# Design review: a nanobody against ribosomal protein bS6

The target is small ribosomal subunit protein bS6 from Spirochaetaceae.

Target sequence: MPMVICPQGGTMTRRYEAVCVLRPEEDAFTKGKEQVRSELTELGATFVKEHDMGLRTFAYPIKKLNQGHYFIFEVDMEPEKAHQTETALKHKEDLLRFLMVRQEA

Starting nanobody, numbered sequentially along the chain: EVQLVESGGGVVQPGGSLRLSCAASGSGFLILRDYWYRQAAGIERELIATISIFGRTYYVDSVKGRFTISRDNSENTMYLQMNSLRAEDTGLYYCAALVLIGLDLIRYWGQGTLVTVSS

The predicted pose of the binder on its target:
Amino acid sequence: MPMVICPQGGTMTRRYEAVCVLRPEEDAFTKGKEQVRSELTELGATFVKEHDMGLRTFAYPIKKLNQGHYFIFEVDMEPEKAHQTETALKHKEDLLRFLMVRQEA
Amino acid sequence: EVQLVESGGGVVQPGGSLRLSCAASGSGFLILRDYWYRQAAGIERELIATISIFGRTYYVDSVKGRFTISRDNSENTMYLQMNSLRAEDTGLYYCAALVLIGLDLIRYWGQGTLVTVSS
């Protein structure tokens, strides 16, 4: 059986905001942030900017935490790879939430 | 809980200008993107402009070059400067925001503000 070649179809990149809500503890924040960077890199992201949005208080406790550390990578990448990033990061302990938010063209 | 309140609508002659505002109130939120939509009579609500948290903008062709979206992060307020207004710009203008609050990504809508361009 021949290998399925280029099943994803898309070669165009799009601008994404890779939004991370990370644990507030310094070591866990740093670890989680670098895990996200590594996964984005592996999936072919071109990094445009990084934005440390700081510690922010939740309206109610989440996993016994009152705060999260919000961080955004601004990247260009193929839409299919962006979706794969969400899947790959789904269960990382230090990453409370991860979202790929596509900018309008 | 986040609330969006538009203001600045009114009646203006063709060729005139208006500046719409959309103020967000609440606590514990981060606005990732702001939007302006408009709805003319008998037409579905249409997106006309967006601005990201980092200031990147998008405009539909019908308003490009005439309208400018901006935001003031210190005031949690975004604006739509509308110049060279035409009769077809008449409609109800809504702001919307894509908001991260806690772990939830939620879209909020304003109530709308009416713009009338008399011919």

Every complex here is a computed model, and every binding outcome is a prediction rather than a measurement.

## Round 1: Arg33Ile/Tyr35Asn

With Arg33Ile/Tyr35Asn, predicted affinity falls sharply against the starting design, which remains the reference. In CDR1, binder Arg33 forms a salt bridge with target Glu17, hydrogen-bonds to the Arg102 backbone and rests against Gln103. Binder Tyr35 only grazes target Glu104. Isoleucine cannot supply arginine's polar bonds, but the variant cannot be placed reliably, so its contacts and each edit's share of the loss are unknown.

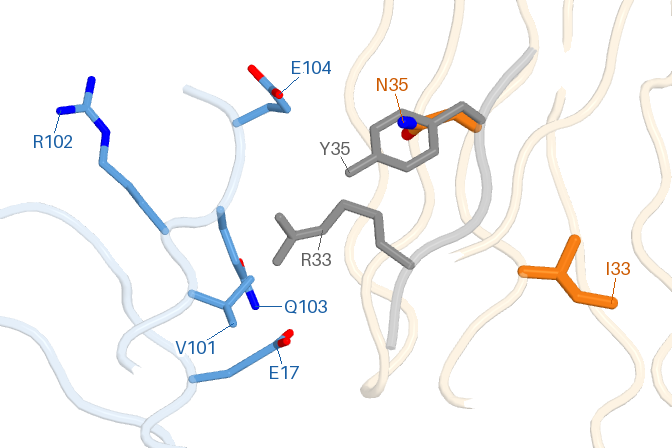
Arg33Ile/Tyr35Asn is overlaid on the reference pose near target Glu17, Arg102 and Glu104, with old side chains gray, new ones orange and target residues blue. In every panel, a dashed line is a polar contact in that particular model; some don't hold up in repeat predictions, and the text doesn't count them.

## Round 2: Ser52Gln/Phe54Tyr

Ser52Gln/Phe54Tyr lowers predicted affinity and is dropped. In CDR2, Phe54 lies against target Glu17, His51, Met53, Ile72 and Glu74. Tyrosine adds hydrogen bonds to Glu17 and Gln103 but leaves Met53 and Ile72. Binder Gln52 also bonds to Gln103, which serine only brushes. The new polar contacts may not repay the lost hydrophobic packing.

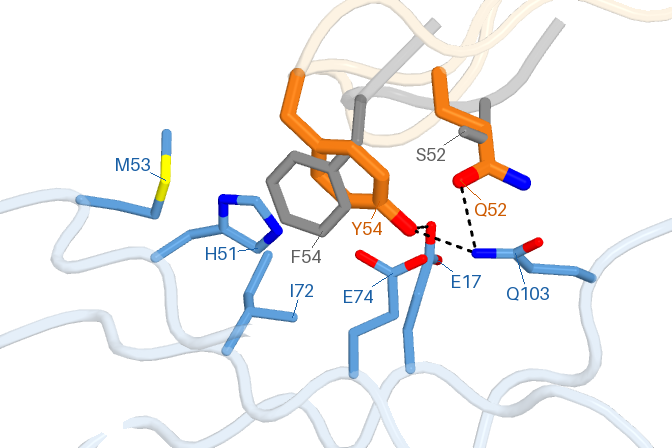
Ser52Gln/Phe54Tyr is shown with target Glu17, Met53, Ile72 and Gln103.

## Round 3: Leu32Tyr/Arg33Tyr/Ile53Phe

Predicted affinity falls with Leu32Tyr/Arg33Tyr/Ile53Phe, so the reference stands. Binder Tyr32 keeps leucine's contact with target Val19 and adds Ile72 and Val101, while binder Phe53 stays on target Met53. Both tyrosines hydrogen-bond to target Glu17, but arginine's salt bridge and backbone bond disappear, and binder Phe54 leaves Glu17. The added rings may crowd this patch.

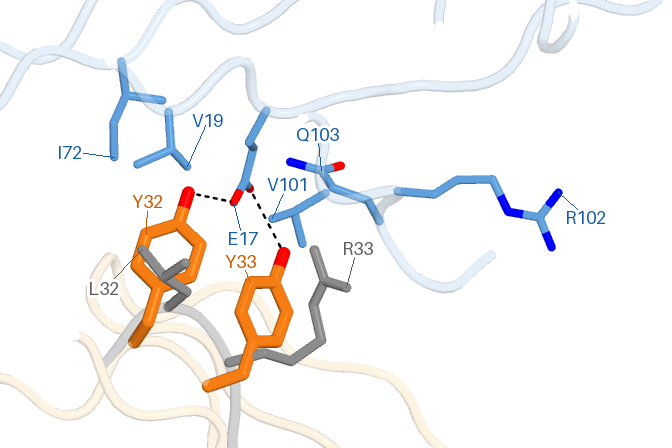
Leu32Tyr/Arg33Tyr appears beside target Glu17, Val19, Val101 and Arg102.

## Round 4: Thr50Tyr/Ile53Ala

Thr50Tyr/Ile53Ala leaves predicted affinity about level and is not kept. Binder Tyr50 retains threonine's packing against target Glu104 and adds a bond to its backbone, while binder Ala53 nearly loses target Met53. In CDR3, Gly102 loses its backbone bond to target Tyr70, and Leu103 its contact with target Val21. Gains and losses plausibly cancel.

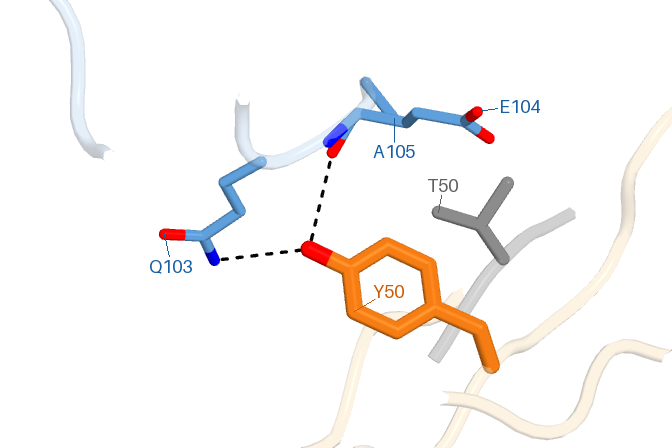
Thr50Tyr is drawn with target Gln103, Glu104 and Ala105.

## Round 5: Arg33Gln/Thr50His

After Arg33Gln/Thr50His, predicted affinity hardly moves, and the starting design remains the reference. Binder Gln33 replaces the salt bridge to target Glu17 with a hydrogen bond, gives up the Arg102 backbone and meets Val101. Binder His50 sits against target Glu104, as threonine does. A positive charge at position 33 therefore seems dispensable here.

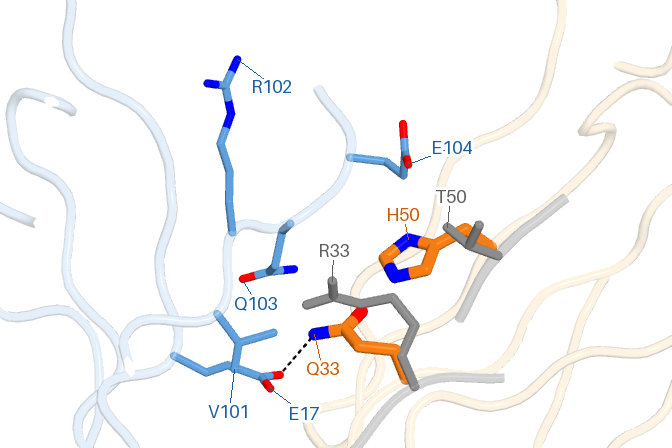
Arg33Gln/Thr50His is shown near target Glu17, Val101 and Glu104.

## Round 6: Phe29Ile/Arg33Lys

Predicted affinity rises with Phe29Ile/Arg33Lys, which becomes the reference. Binder Lys33 keeps the bond to the target Arg102 backbone but pairs with Glu104 instead of Glu17. The backbone of binder Ile29 bonds to target Arg56, which phenylalanine only skims.

Binder Thr50 and Ser52 gain hydrogen bonds to target Glu104 and Glu17 respectively, although binder Arg56 loses its salt bridge to target Glu74. The rearranged polar network may explain the gain, but neither edit is tested alone.

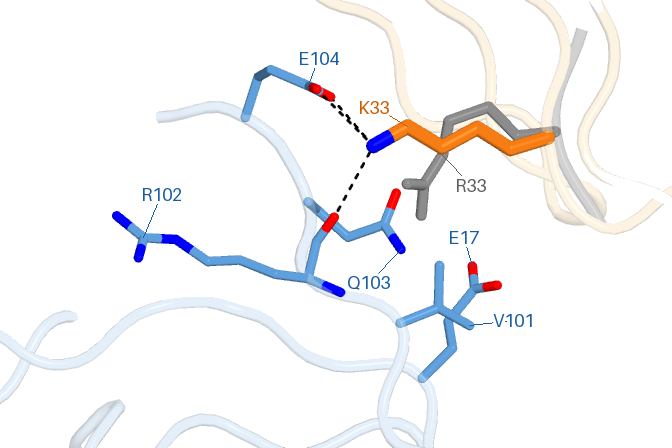
Arg33Lys appears with target Glu17, Arg102 and Glu104.

## Round 7: Leu30Gln/Thr50Leu/Ile53Lys

Leu30Gln/Thr50Leu/Ile53Lys brings a steep fall in predicted affinity and is discarded. Binder position 30 trades packing against target Tyr70 for a hydrogen bond to target Arg56. Binder Leu50 still touches target Glu104 but loses threonine's bond, and binder Lys53 brings a charged side chain to hydrophobic target Met53. The binder's Lys33 salt bridge and Ser52 hydrogen bond also vanish, suggesting that the disruption spreads beyond the edited sites.

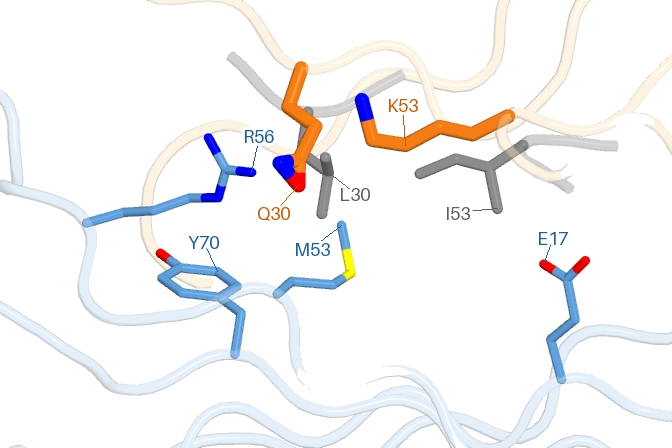
Leu30Gln/Ile53Lys is drawn beside target Met53, Arg56 and Tyr70.

## Round 8: Leu30Glu/Arg56Phe/Leu103Trp

With Leu30Glu/Arg56Phe/Leu103Trp, predicted affinity falls far below the reference, which is retained. In CDR3, Leu103 nestles among target Val21, Ile62, Leu96 and Arg97, with a backbone hydrogen bond to Arg97. Tryptophan keeps only the packing against Ile62 and Arg97, and the binder shifts its pose.

Binder Glu30 bonds to target Tyr70 where leucine packs, and binder position 56 moves from target Arg15 and Gln103 to Glu17 and His51. The indole may be too bulky for its site, though the other edits could contribute.

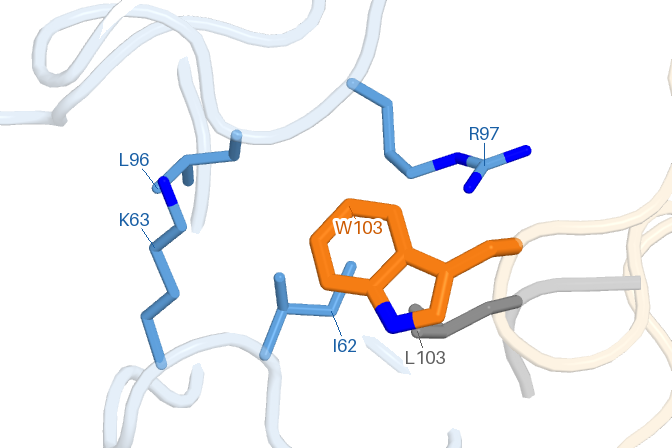
Leu103Trp is shown near target Ile62, Leu96 and Arg97, with the old binder overlaid on the new pose.

## Round 9: Tyr58Phe/Leu103Phe

Tyr58Phe/Leu103Phe lowers predicted affinity greatly and is set aside. Either ring at binder position 58 lies against target Glu104 and Ala105. Binder Phe103 preserves the backbone bond to target Arg97 but, like tryptophan, loses Val21 and Leu96. The repeated loss suggests that this hydrophobic site suits a branched aliphatic chain better than a flat ring.

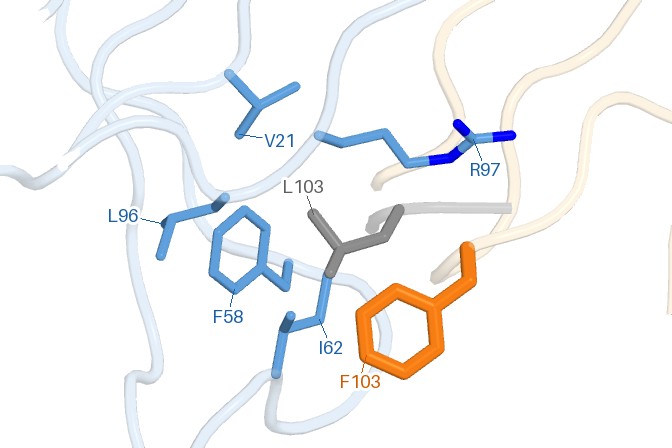
Leu103Phe appears among target Val21, Ile62, Leu96 and Arg97.

## Round 10: Lys33Thr/Gly102Glu

Predicted affinity holds about steady with Lys33Thr/Gly102Glu, and neither edit is carried forward. Binder Thr33 makes no lasting target contact, giving up lysine's bonds, and the binder's Thr50 and Ser52 hydrogen bonds go too. Binder Glu102 keeps glycine's backbone bond to target Tyr70, adds packing against Phe58 and Ala59, and bonds to the Ala59 backbone. Engaging this target loop may offset the losses around position 33.

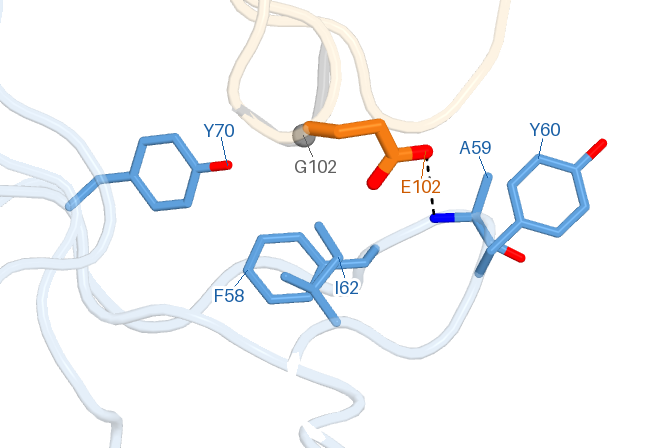
Gly102Glu is drawn with target Phe58, Ala59 and Tyr70.

## Round 11: Phe54Gln/Arg56Thr/Leu105Ala

Phe54Gln/Arg56Thr/Leu105Ala raises predicted affinity, and all three edits enter the reference. Binder Gln54 stays against target Glu17, His51 and Ile72, losing Met53 but hydrogen-bonding to His51. Binder Thr56 makes little contact, yet removes a positive charge close to target Arg15. Binder Ala105 largely withdraws from target Leu99, which binder Leu32 now reaches. Relief of charge repulsion may contribute, although removing that arginine does not rescue the round 8 combination.

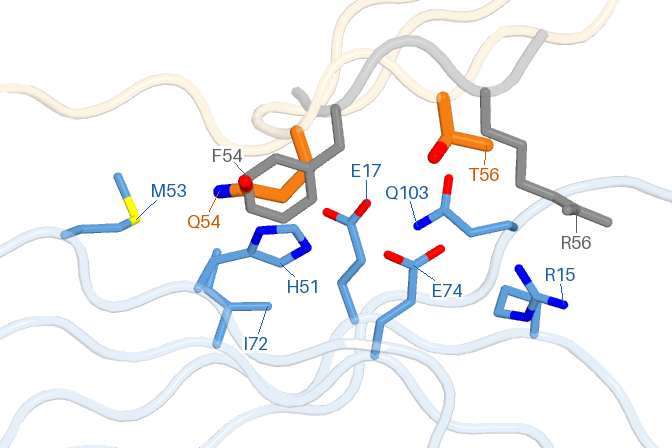
Phe54Gln/Arg56Thr is shown beside target Arg15, Glu17, His51 and Glu74.

## Round 12: Gln54Leu/Ile101Gln/Gly102Asn

With Gln54Leu/Ile101Gln/Gly102Asn, predicted affinity rises, giving a new reference. Binder Leu54 gives up the hydrogen bond to target His51 but keeps glutamine's packing and adds Glu74. Binder position 101 stays peripheral.

Gly102 has only glancing contacts in the outgoing reference, whereas Asn102 lies against target Phe58, Ala59, Tyr60 and Ile62, bonding to Tyr60 and the Ala59 backbone. Binder Leu103 also recovers target Val21, lost in round 11. Fuller packing by both binder loops is a plausible cause.

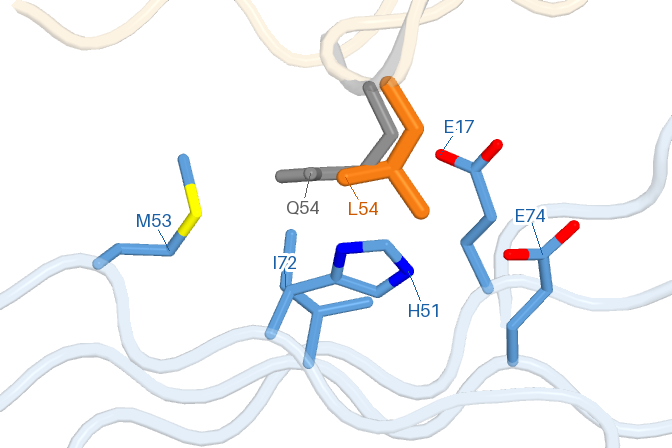
Gln54Leu appears with target Glu17, His51, Ile72 and Glu74.

## Round 13: Ser27Ile/Leu30Phe/Leu100Ile

Ser27Ile/Leu30Phe/Leu100Ile makes little difference to predicted affinity, so the reference stays. Binder Ile27 firms up serine's faint contact with target Ala59. Binder Phe30 adds target Met53 to leucine's contacts with target Arg56 and Tyr70, and either isomer at binder position 100 meets Tyr70. The contacts do not explain why the extra packing brings no gain.

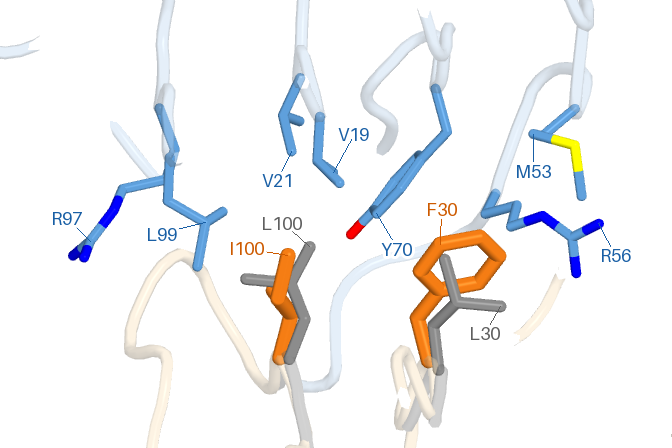
Leu30Phe/Leu100Ile is drawn near target Met53, Arg56 and Tyr70.

## Round 14: Asp34Gly/Ser52Gly

Predicted affinity is essentially unchanged by Asp34Gly/Ser52Gly, which is not adopted. Binder position 34 has no stable target contact in either form. Gly52 loses serine's bond to target Glu17, and binder Lys33 and Thr50 lose their bonds to target Glu104. New CDR1 contacts with target Met53, Arg56 and Val101 may compensate.

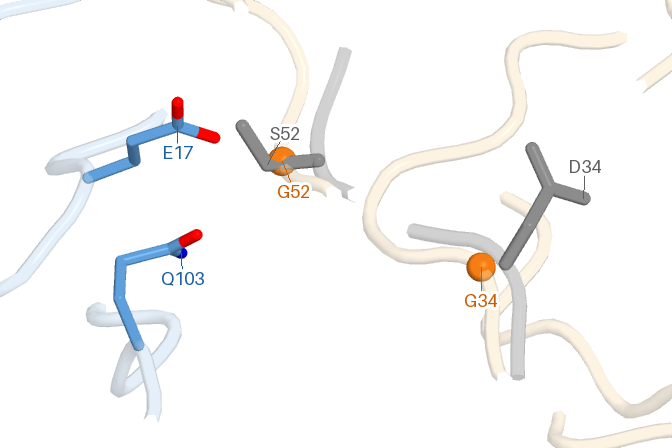
Asp34Gly/Ser52Gly is shown with target Glu17 and Gln103.

## Round 15: Asn102Pro/Leu103Ile

Asn102Pro/Leu103Ile roughly matches the reference in predicted affinity and is not kept. Binder Pro102 loses asparagine's hydrogen bonds but still lies against target Phe58, Tyr60 and Ile62, and its backbone bonds to Tyr70. Binder Ile103 loses target Leu96, gains a backbone bond to Arg97 and, unlike the aromatic replacements, retains Val21. This fits a preference for branched aliphatic chains there.

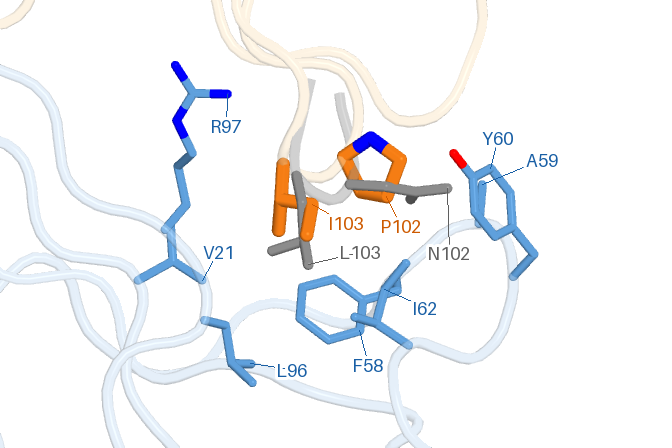
Asn102Pro/Leu103Ile appears among target Val21, Phe58, Tyr60, Ile62 and Arg97.

## Round 16: Leu54Phe/Asn102Asp/Ala105Leu

Under Leu54Phe/Asn102Asp/Ala105Leu, predicted affinity falls and the reference holds. Binder Phe54 exchanges target Glu17 for Met53. Binder Asp102 keeps the bond to the target Ala59 backbone and gains one to Tyr70, but loses Tyr60. Binder Leu105 returns to target Leu99 as binder Leu32 leaves it. Reduced loop contact or disturbed CDR1 packing could be responsible, and the edits cannot be separated.

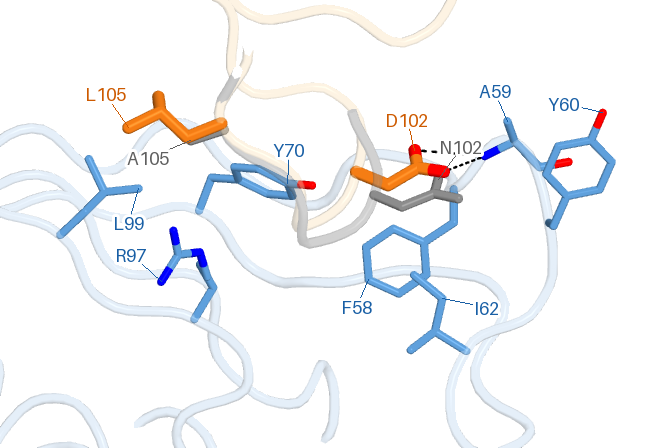
Asn102Asp/Ala105Leu is drawn beside target Ala59, Tyr60, Tyr70 and Leu99.

## The resulting design

The round 12 design is the best overall, with predicted affinity far above the start and a confidently modeled interface. It carries Phe29Ile/Arg33Lys/Phe54Leu/Arg56Thr/Ile101Gln/Gly102Asn/Leu105Ala.

Final sequence: EVQLVESGGGVVQPGGSLRLSCAASGSGILILKDYWYRQAAGIERELIATISILGTTYYVDSVKGRFTISRDNSENTMYLQMNSLRAEDTGLYYCAALVLQNLDAIRYWGQGTLVTVSS

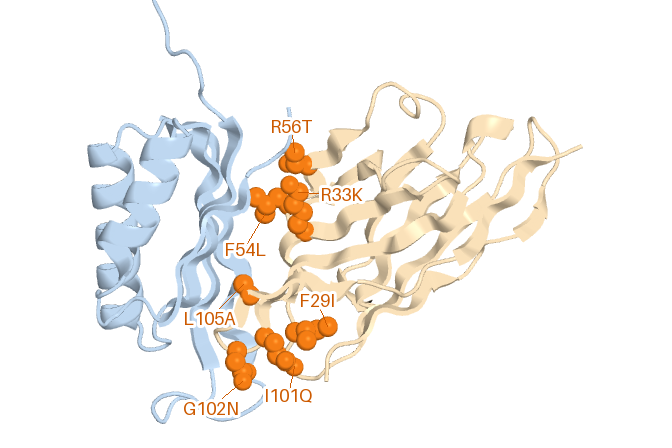
The whole final complex shows the target in pale blue, the binder in pale orange and side chains changed from the start as orange spheres.

## What this target wants from a binder

The predictions favor aliphatic packing across the target's strands. Binder Leu103 fits among target Val21, Phe58, Ile62, Leu96 and Arg97, with isoleucine apparently tolerated. Binder Leu32 covers target Val19 and Leu99, and binder Leu30 and Leu100 meet target Tyr70. At binder position 54, leucine and glutamine both reach target His51 and Ile72 in improved designs.

Around that core, the favored design pairs binder Lys33 and Thr50 with target Glu104, and binder Ser52 with target Glu17, though these bonds appear exchangeable for other contacts. It has a small neutral residue at binder position 56, and asparagine at 102 against the target loop from Phe58 to Ile62.

The predictions argue most consistently against aromatic rings at binder position 103. They also disfavor the combinations containing Tyr54, Tyr32 with Tyr33, Ile33 with Asn35, or Leu50 with Lys53. Because every round combines edits, each single-position preference remains an inference.